# Editing an antibody against 6-carboxy-5,6,7,8-tetrahydropterin synthase

The target was 6-carboxy-5,6,7,8-tetrahydropterin synthase: MAKYALGVNTDFTAKHYLAGGDFGPEGEPHAHDYRVEVVLEGDRLDEHGFLVDIVRVKAELGELVDRYRDNMLNDLPEFAGTSTGCEIFSRVVAEALRERLGLAGISRLRVKIWESAEAWAETRLDISPE

The starting antibody Fv, numbered sequentially along each chain, was: VH: EVQLQESGPSLVKPSQTLSLTCSVTGDSITEHSWSWIRKFPGNKLEYMGYIGEKGNTKYHPSLKSRISITRDTSKNQYYLQLNSVTTEDTATYYCARGLLDYWGQGTSVTVSS VL: DIVLTQSPATLSVTPGDSVSLSCRASQSISKYLHWYQQKSHESPRLLIKYATKLDSGIPSRFSGSGSGTDFTLSINSVETEDFGMYFCQQFYSYPLTFGGGTKLEIK

Computed backbone of the complex, before any changes:
């Protein structure tokens, strides 16, 4: 269990459809009001007492959200060929943030995507040193 | 470790169908999208299309009428078919994973009489 | 289609020199750009992800910068193993497209 965690979240609307099967209405384009929640975990703080630069985290998440907002997720290359369900969406966001953020001192990245007030999926990435 | 290997004929006659196989080890083809890319003489690279995790496909618009990408999940392989080839389809063909983080070694294909 | 224009086409240098390679996109692609190295008769090797992130196992003398339309790959103190072709590739939208390449060659 990491000693410290920092979380940010934001809301946005995007469109998708479930692909690669017979999903009835979910197989047709539709929109959700998504919430994305990002949590970074670690044991070490920097010389100023911060786990991570929260301004940087908010900026990077904001750029991803700007790409998704009001767009068809299925058309974006990072979703190539996926069903674009919440589990997949949380994975895509987690992998993108892993590549975009400096994660020194971070042991775990968690991304939760709410597709509604009641339902969410989460991806957890362990950040290995080396 | 993820490895991709292309195989197929090195010579194809004009108007025939080019058929290539990509064999994947170290990963399941049902967990990513898988692409075909070709490099023409002169080093120009062209993205040809992909087959997705659920077997759905997307093709470059210029190739849409003659390209087919399929897969066999039991063999962990996916395939390229390019119909009605001409000498302009002479290239090195690569398979690659996802957003192109892993590539095969490439296979040289010449289209000639 | 998003056009990526790489310059220069050829760059002749002596080992130990530091160099910068340019890739310019025809529209903003944010940070959705990869850099690859390809040596003769080898597959492309991913160097830089998302314009600036060094891929695992790539020497720290490589770095990437830029966002939007202008991107730079820098090699600090070129080594003999670095000679070859370098490509940028955008994954902002389909079709995925590649730059024309820069050949880094020994002077």
């Amino acid at each position: 269990m990491a000693k410290y965690a920092l979380g940010v979240n934001t809301d946005f609307t995007a469109k998708h459809y479930l692909a690669g099967g017979d999903f009835g209405p979910e197989g047709e384009p539709h929109a959700h009001d998504y919430r994305v929640e990002v949590v970074l975990e670690g044991d070490r703080l920097d010389e100023h007492g911060f786990l991570v630069d929260i301004v940087r985290v908010k900026a990077e998440l904001g750029e991803l959200v700007d790409r998704y907002r009001d767009n068809m997720l299925n058309d974006l290359p990072e979703f190539a060929g996926t069903s674009t369900g919440c589990e997949i969406f949380s994975r895509v966001v987690a992998e993108a943030l892993r590549e975009r953020l400096g994660l020194a001192g971070i042991s775990r990245l968690r991304v939760k995507i709410w597709e509604s007030a009641e339902a969410w999926a989460e991806t957890r990435l362990d950040i290995s040193p080396e | 470790e993820v490895q991709l290997q292309e195989s197929g004929p090195s010579l194809v006659k004009p108007s025939q169908t080019l058929s290539l196989t990509c064999s994947v080890t170290g990963d399941s083809i049902t967990e990513h999208s898988w692409s075909w890319i070709r490099k023409f003489p002169g080093n120009k690279l062209e993205y040809m299309g992909y087959i997705g995790e659920k077997g759905n496909t997307k093709y470059h618009p210029s190739l849409k009428s003659r390209i087919s990408i399929t897969r066999d999940t039991s063999k962990n392989q996916y395939y390229l078919q390019l119909n009605s080839v001409t000498t302009e389809d002479t290239a090195t063909y690569y398979c690659a994973r996802g957003l192109l983080d892993y590539w095969g070694q490439g296979t040289s294909v010449t289209v000639s009489s | 289609d998003i056009v990526l224009t790489q310059s220069p086409a050829t760059l002749s240098v002596t080992p130990g020199d530091s160099v910068s390679l340019s890739c310019r996109a025809s529209q903003s692609i944010s940070k959705y750009l990869h850099w690859y190295q390809q040596k003769s008769h080898e597959s492309p090797r991913l160097l830089i992800k998302y314009a600036t992130k060094l891929d695992s196992g790539i020497p720290s003398r490589f770095s990437g910068s830029g966002s939007g339309t202008d991107f730079t790959l820098s090699i600090n103190s070129v080594e003999t193993e670095d000679f070859g072709m370098y490509f940028c590739q955008q994954f902002y939208s389909y079709p995925l497209t590649f730059g024309g390449g820069t050949k880094l060659e020994i002077k």

Every structure and outcome here reflects a computer model's reading of the interface, and none was measured in a lab.

Mutant 1. The first edit was light-chain Tyr32 to Ala, removing a ring that lay against the target's Arg67. Predicted affinity decreased. Alanine kept no steady hold on the target, and although light-chain Tyr92 now leaned on Arg67, this apparently did not compensate. Arginine offers a flat charged group and a hydrocarbon stem, both good surfaces for an aromatic ring.

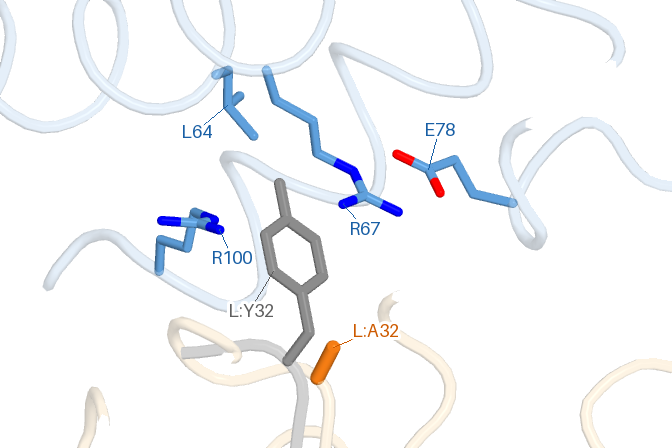
Light-chain Tyr32 to Ala, with the old side chain gray, the new one orange, and the target's Leu64, Arg67, Glu78 and Arg100 blue. Throughout, dashed lines are the polar contacts of just the one model drawn; a bond that most other predictions lack is treated as absent in the text.

Mutant 2. Light-chain Tyr92, whose backbone hydrogen-bonded to the target's Arg67, was changed to Lys. The result was a poorer predicted binder. The backbone bond survived, which points to the side chain: a positive lysine is probably a less welcome neighbor for arginine than a ring is.

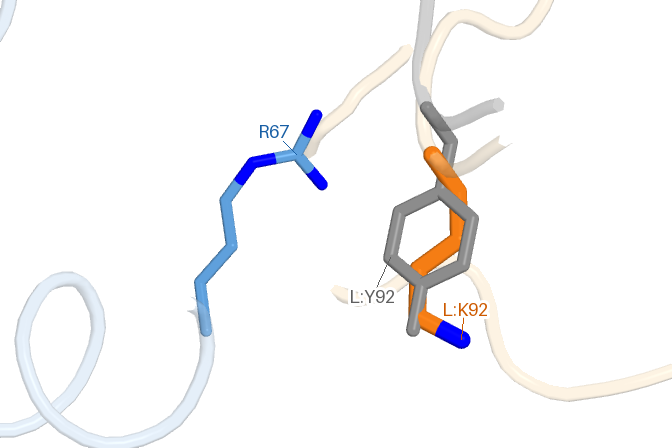
Light-chain Tyr92 to Lys beside the target's Arg67.

Mutant 3. Light-chain Tyr50 to Gly removed a side chain resting on Ala96, Glu99 and Arg100 in a target helix. Predicted affinity was essentially unchanged. Glycine made no lasting contact, so the tyrosine seems to have contributed little despite the surface it covered.

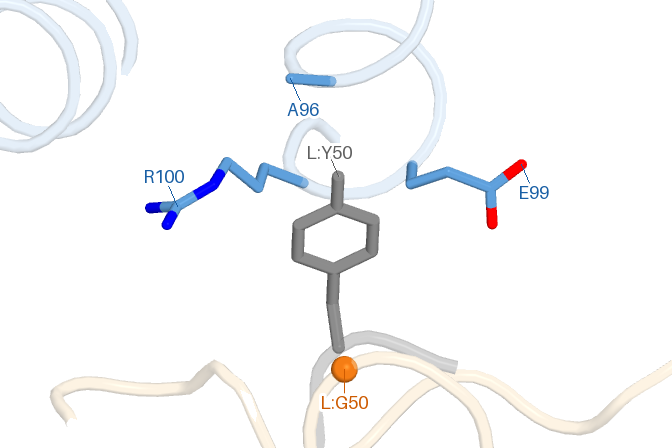
Light-chain Tyr50 to Gly near the target's Ala96, Glu99 and Arg100.

Mutant 4. This combined heavy-chain Tyr50 to Val and Glu53 to Leu with light-chain Tyr32 to Glu and Tyr94 to Val. Heavy-chain Tyr50 had covered the target's Ala80 and Gly81, hydrogen-bonding to the latter's backbone, while Glu53 had a backbone bond to Gly81 and a salt bridge to Arg91. The light-chain tyrosines had touched the target's Arg67 and Pro77, respectively. Predicted affinity decreased sharply. The model could not place the antibody reliably, and the loss cannot be assigned to any one edit.

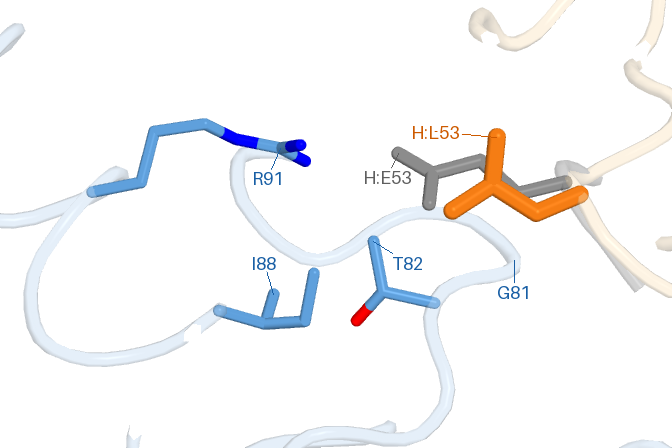
Heavy-chain Glu53 to Leu, laid onto the parent's pose, with the target's Gly81, Thr82, Ile88 and Arg91.

Mutant 5. Light-chain Tyr32 to Asp put a negative charge in place of the ring on the target's Arg67. This was a much poorer predicted binder. Aspartate did form salt bridges with Arg67 and Arg100, and light-chain Ser30 gained hydrogen bonds to the target's Glu63 and Arg100. However, heavy-chain Tyr50 and Asn56 lost their grip on the target's Gly81. The charge pairs probably could not replace the ring's packing, and may have shifted the antibody.

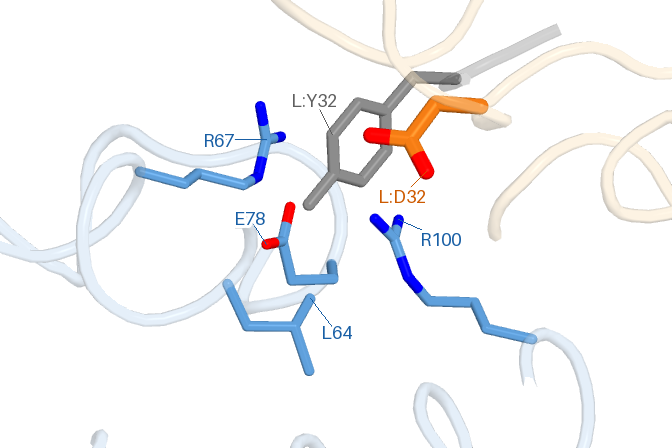
Light-chain Tyr32 to Asp among the target's Leu64, Arg67, Glu78 and Arg100.

Mutant 6. Light-chain Tyr94, which sat against the target's Pro77, became Leu. Predicted affinity increased, and this mutant became the parent sequence. Leucine kept the proline contact, while heavy-chain Ser33 eased away from the target's Ala80. The contacts do not explain the gain, though a compact nonpolar side chain may fit the proline better.

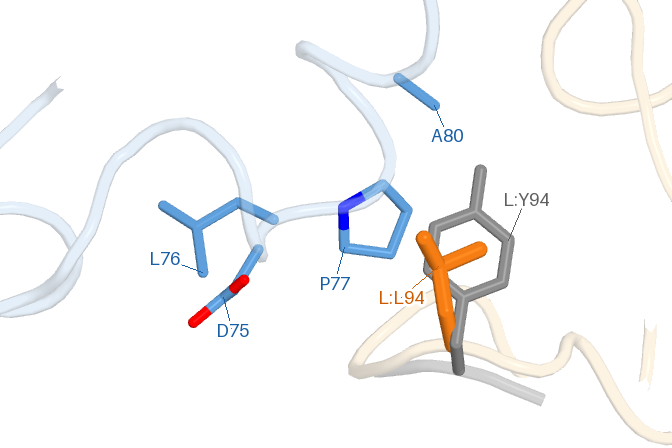
Light-chain Tyr94 to Leu near the target's Asp75, Leu76, Pro77 and Ala80.

Mutant 7. In the new parent sequence, light-chain Lys53 hydrogen-bonded to the backbone of the target's Glu99. The edit was Lys53 to Arg. Predicted affinity held steady, and the edit was not kept. Arginine made the same bond, so one long positive side chain seemingly served as well as the other.

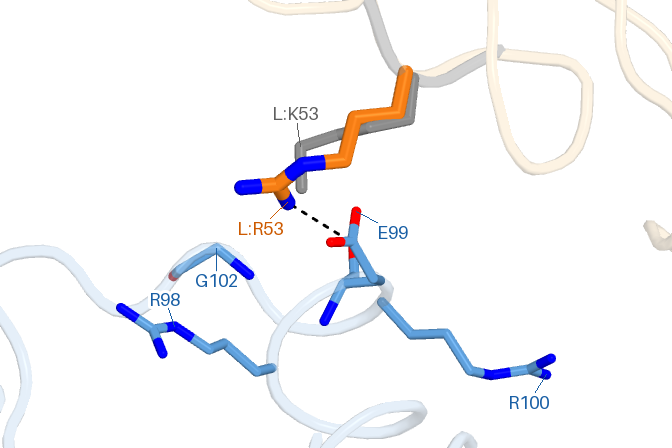
Light-chain Lys53 to Arg near the target's Arg98, Glu99, Arg100 and Gly102.

Mutant 8. Light-chain Lys53 to Val replaced that hydrogen-bond donor with a short nonpolar side chain. The mutant was a better predicted binder and took over as the parent sequence. Valine only grazed the target's Glu99, but light-chain Lys49 now packed against that residue. The backbone bond was evidently dispensable, and a shorter side chain may have left Lys49 more room.

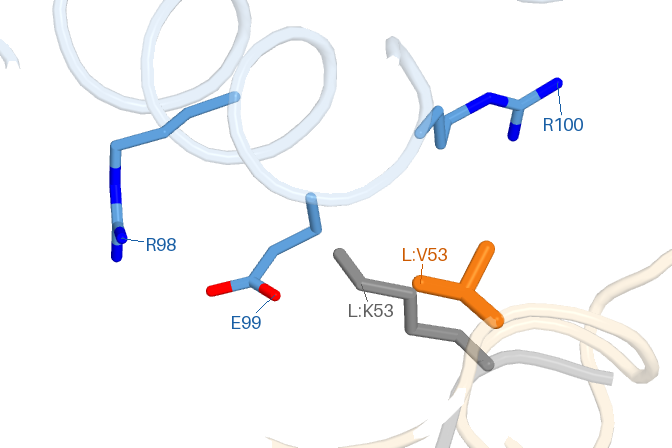
Light-chain Lys53 to Val near the target's Arg98, Glu99 and Arg100.

Mutant 9. The edits were heavy-chain Ser33 to Leu and Asn56 to Ile, plus light-chain Tyr32 to Phe and Tyr92 to Trp. Ser33 had only brushed the target's Ala80, and Asn56 had touched Gly81. Tyr32 had lain on the target's Arg67 and hydrogen-bonded to Arg100, while Tyr92 held Arg67 through its backbone. Predicted affinity increased, and all four edits entered the parent sequence. Leu33 settled on Ala80, and Ile56 reached the target's Ala19 and Gly20 as well as Gly81. Phe32 stayed on Arg67, joined by the ring of Trp92, which kept its backbone bond. The added nonpolar contact probably outweighed the loss of the Arg100 bond, heavy-chain Tyr50's bond to Gly81 and light-chain Lys31's salt bridge to the target's Glu63. No single edit can take the credit.

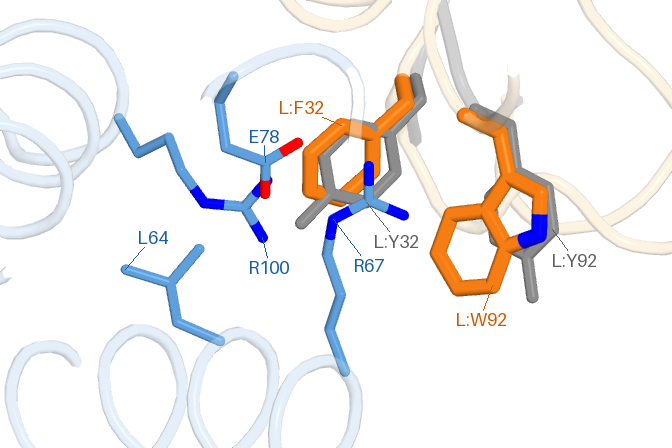
Light-chain Tyr32 to Phe and Tyr92 to Trp with the target's Leu64, Arg67, Glu78 and Arg100.

Mutant 10. Light-chain Lys49, a framework residue that packed against the target's Glu99 and formed a salt bridge with it, was changed to Ile. Predicted affinity barely moved, so lysine stayed. Isoleucine preserved the packing without the charge, and light-chain Lys31 no longer sat close to the like-charged target Arg100. Either the salt bridge was worth little or that relief offset its loss.

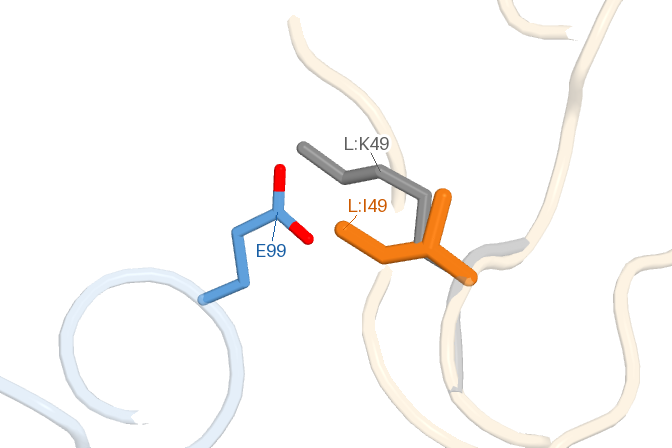
Light-chain Lys49 to Ile beside the target's Glu99.

Mutant 11. Heavy-chain Leu99 to Ala came with light-chain Ser30 to Thr, Phe32 to Leu and Tyr50 to Gly. On the target, Leu99 had touched Pro77 and Glu78, Ser30 had skimmed Glu63, Phe32 had covered Arg67, and Tyr50 had rested on Glu99 and Arg100. A large decrease in predicted affinity followed, and no dependable binding pose emerged. The Tyr50 edit had been tolerated in an earlier parent, so shrinking Leu99 and Phe32 seems the likelier cause, though this mutant cannot separate them.

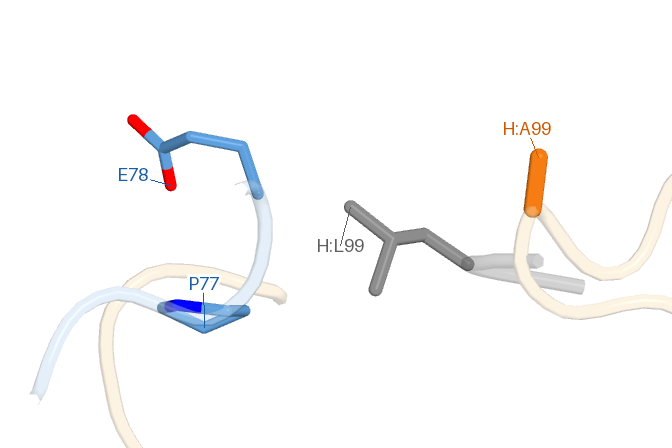
Heavy-chain Leu99 to Ala, laid onto the parent's pose, with the target's Pro77 and Glu78.

Mutant 12. Light-chain Ser30 to Thr and Phe32 to Leu, at the target's Glu63 and Arg67, were now combined with light-chain Tyr50 to Phe, at Glu99 and Arg100, and heavy-chain Leu33 to Val, at Ala80. This made a poorer predicted binder. Thr30 had no stable contact, but the other new residues kept their partners, and heavy-chain Tyr50 regained its bond to the target's Gly81. Light-chain Trp92 stopped packing on Arg67, so weaker aromatic cover there is one possible explanation.

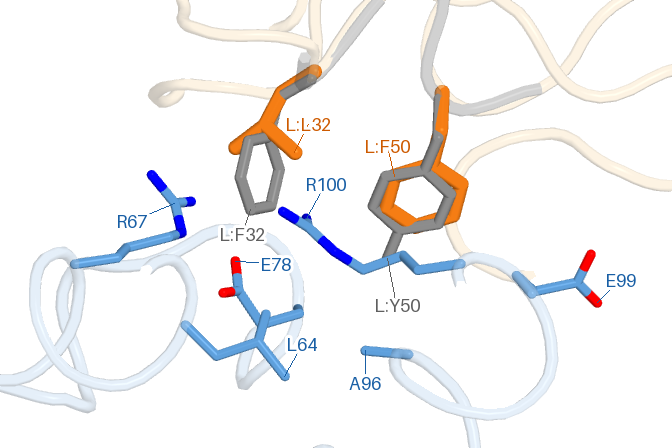
Light-chain Tyr50 to Phe and Phe32 to Leu with the target's Leu64, Arg67, Glu78, Ala96, Glu99 and Arg100.

Mutant 13. Heavy-chain Leu99 to Gln made the side chain on the target's Pro77 and Glu78 polar. Predicted affinity decreased. Glutamine found no consistent partner, suggesting that this spot rewards nonpolar packing against the proline ring and the glutamate's stem.

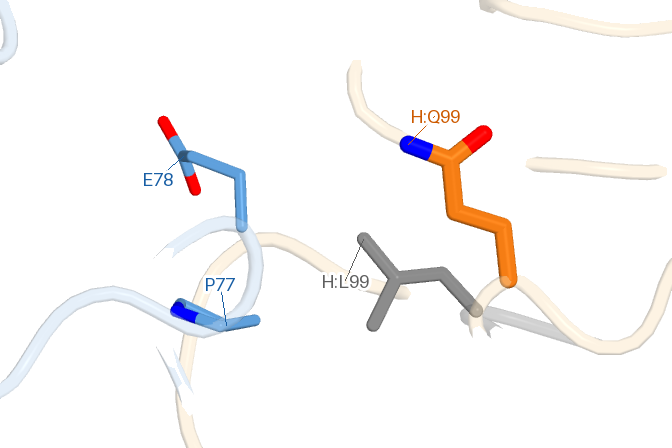
Heavy-chain Leu99 to Gln beside the target's Pro77 and Glu78.

Mutant 14. This joined heavy-chain Leu33 to Gln, Ile56 to Lys and Leu99 to Val with light-chain Phe32 to Tyr. In that order, the old residues had touched the target's Ala80, its Ala19, Gly20 and Gly81, its Pro77 and Glu78, and its Arg67. The combination was a poorer predicted binder. Gln33 hydrogen-bonded to the Pro77 backbone, Lys56 lost steady contact, and Val99 reached only Pro77. Tyr32 remained on Arg67, and light-chain Lys31 recovered its salt bridge to the target's Glu63. The polar gains probably fell short of the packing lost across the heavy chain.

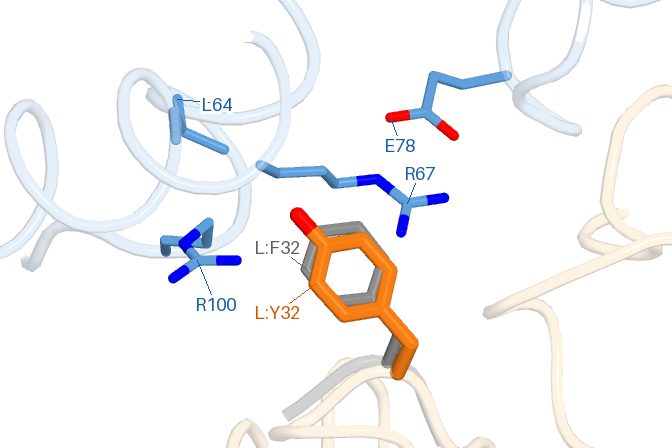
Light-chain Phe32 to Tyr with the target's Leu64, Arg67, Glu78 and Arg100.

Mutant 15. Light-chain Phe32 to His tested a smaller, more polar ring against the target's Arg67. Predicted affinity decreased. Histidine still lay on the arginine, so the contacts give no clear reason, but a broader, less polar face may suit it better.

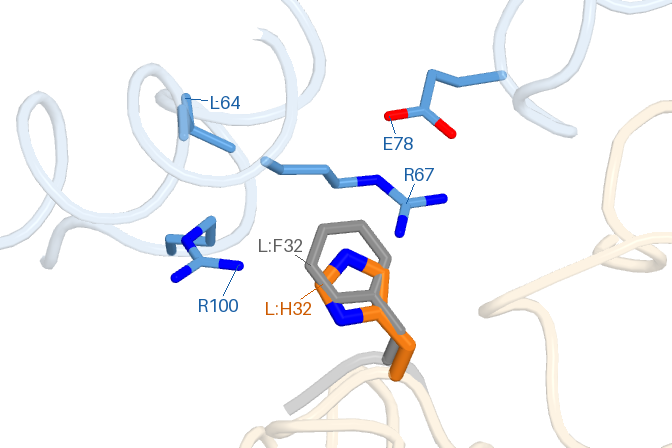
Light-chain Phe32 to His with the target's Leu64, Arg67, Glu78 and Arg100.

Mutant 16. Light-chain Phe32 to Val swapped the ring on the target's Arg67 for a short branched side chain. The mutant was a far poorer predicted binder. Valine made no steady contact, even as light-chain Lys31 regained its salt bridge to the target's Glu63. Like alanine earlier, it was probably too short to cover the arginine.

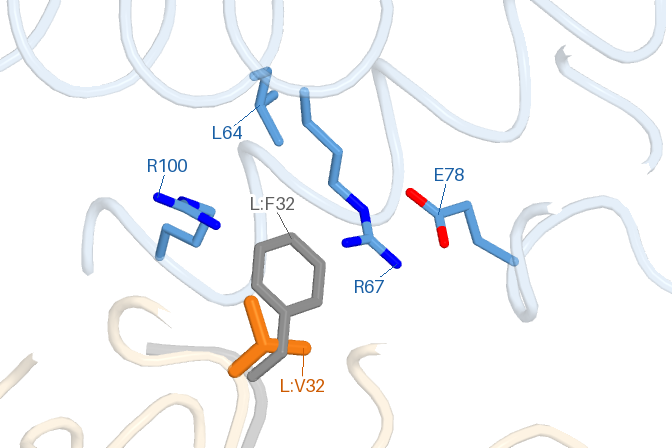
Light-chain Phe32 to Val with the target's Leu64, Arg67, Glu78 and Arg100.

Mutant 17. Light-chain Lys49 to Arg kept the charge of the residue that packed and paired with the target's Glu99. Predicted affinity decreased. Arginine retained both interactions and added a hydrogen bond to the Glu99 backbone, so the contacts leave this result unexplained.

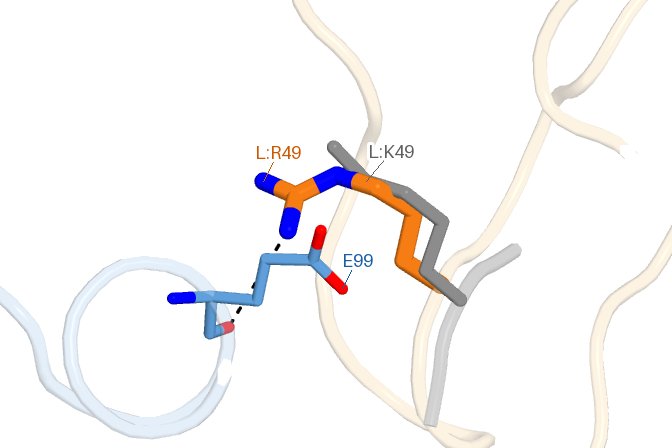
Light-chain Lys49 to Arg beside the target's Glu99.

The best design was mutant 9, a far better predicted binder than the start, with a confidently modelled interface. It carried heavy-chain Ser33 to Leu and Asn56 to Ile, and light-chain Tyr32 to Phe, Lys53 to Val, Tyr92 to Trp and Tyr94 to Leu.

Its sequence was: VH: EVQLQESGPSLVKPSQTLSLTCSVTGDSITEHLWSWIRKFPGNKLEYMGYIGEKGITKYHPSLKSRISITRDTSKNQYYLQLNSVTTEDTATYYCARGLLDYWGQGTSVTVSS VL: DIVLTQSPATLSVTPGDSVSLSCRASQSISKFLHWYQQKSHESPRLLIKYATVLDSGIPSRFSGSGSGTDFTLSINSVETEDFGMYFCQQFWSLPLTFGGGTKLEIK

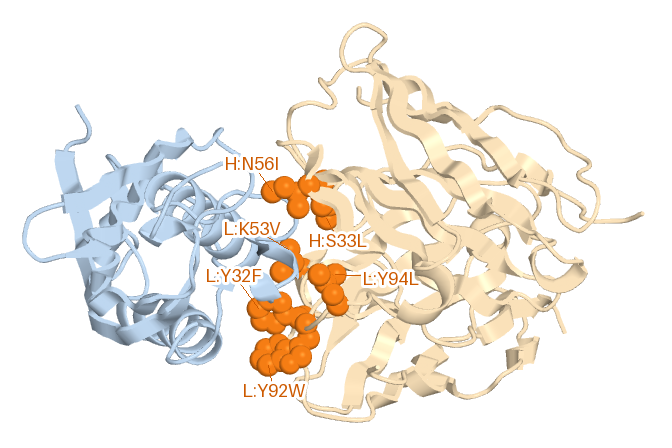
The final complex, with the target pale blue, the antibody pale orange, and side chains that differ from the start as orange spheres.

The predictions favored aromatic cover for the target's Arg67, with Phe at light-chain 32 and Trp at light-chain 92 in the best design. Around the target's Pro77 they favored nonpolar packing from leucines at heavy-chain 99 and light-chain 94, alongside the untested light-chain Leu96. Nonpolar heavy-chain Leu33 and Ile56 appeared to suit the target's loops at Ala80, Gly81, Ala19 and Gly20, though neither was tested alone. The salt bridges from heavy-chain Glu53 to the target's Arg91 and from light-chain Lys31 to its Glu60 were retained, but their worth was never isolated.

Near the target's Glu99, the predictions were more permissive, accepting Gly at light-chain 50 and Ile at 49, and preferring Val to a long positive side chain at 53. They disfavored small, acidic or histidine side chains at light-chain 32, Lys at light-chain 92, Arg at light-chain 49 and Gln at heavy-chain 99. Overall, they favored well-fitted aromatic and nonpolar surfaces over extra salt bridges and hydrogen bonds.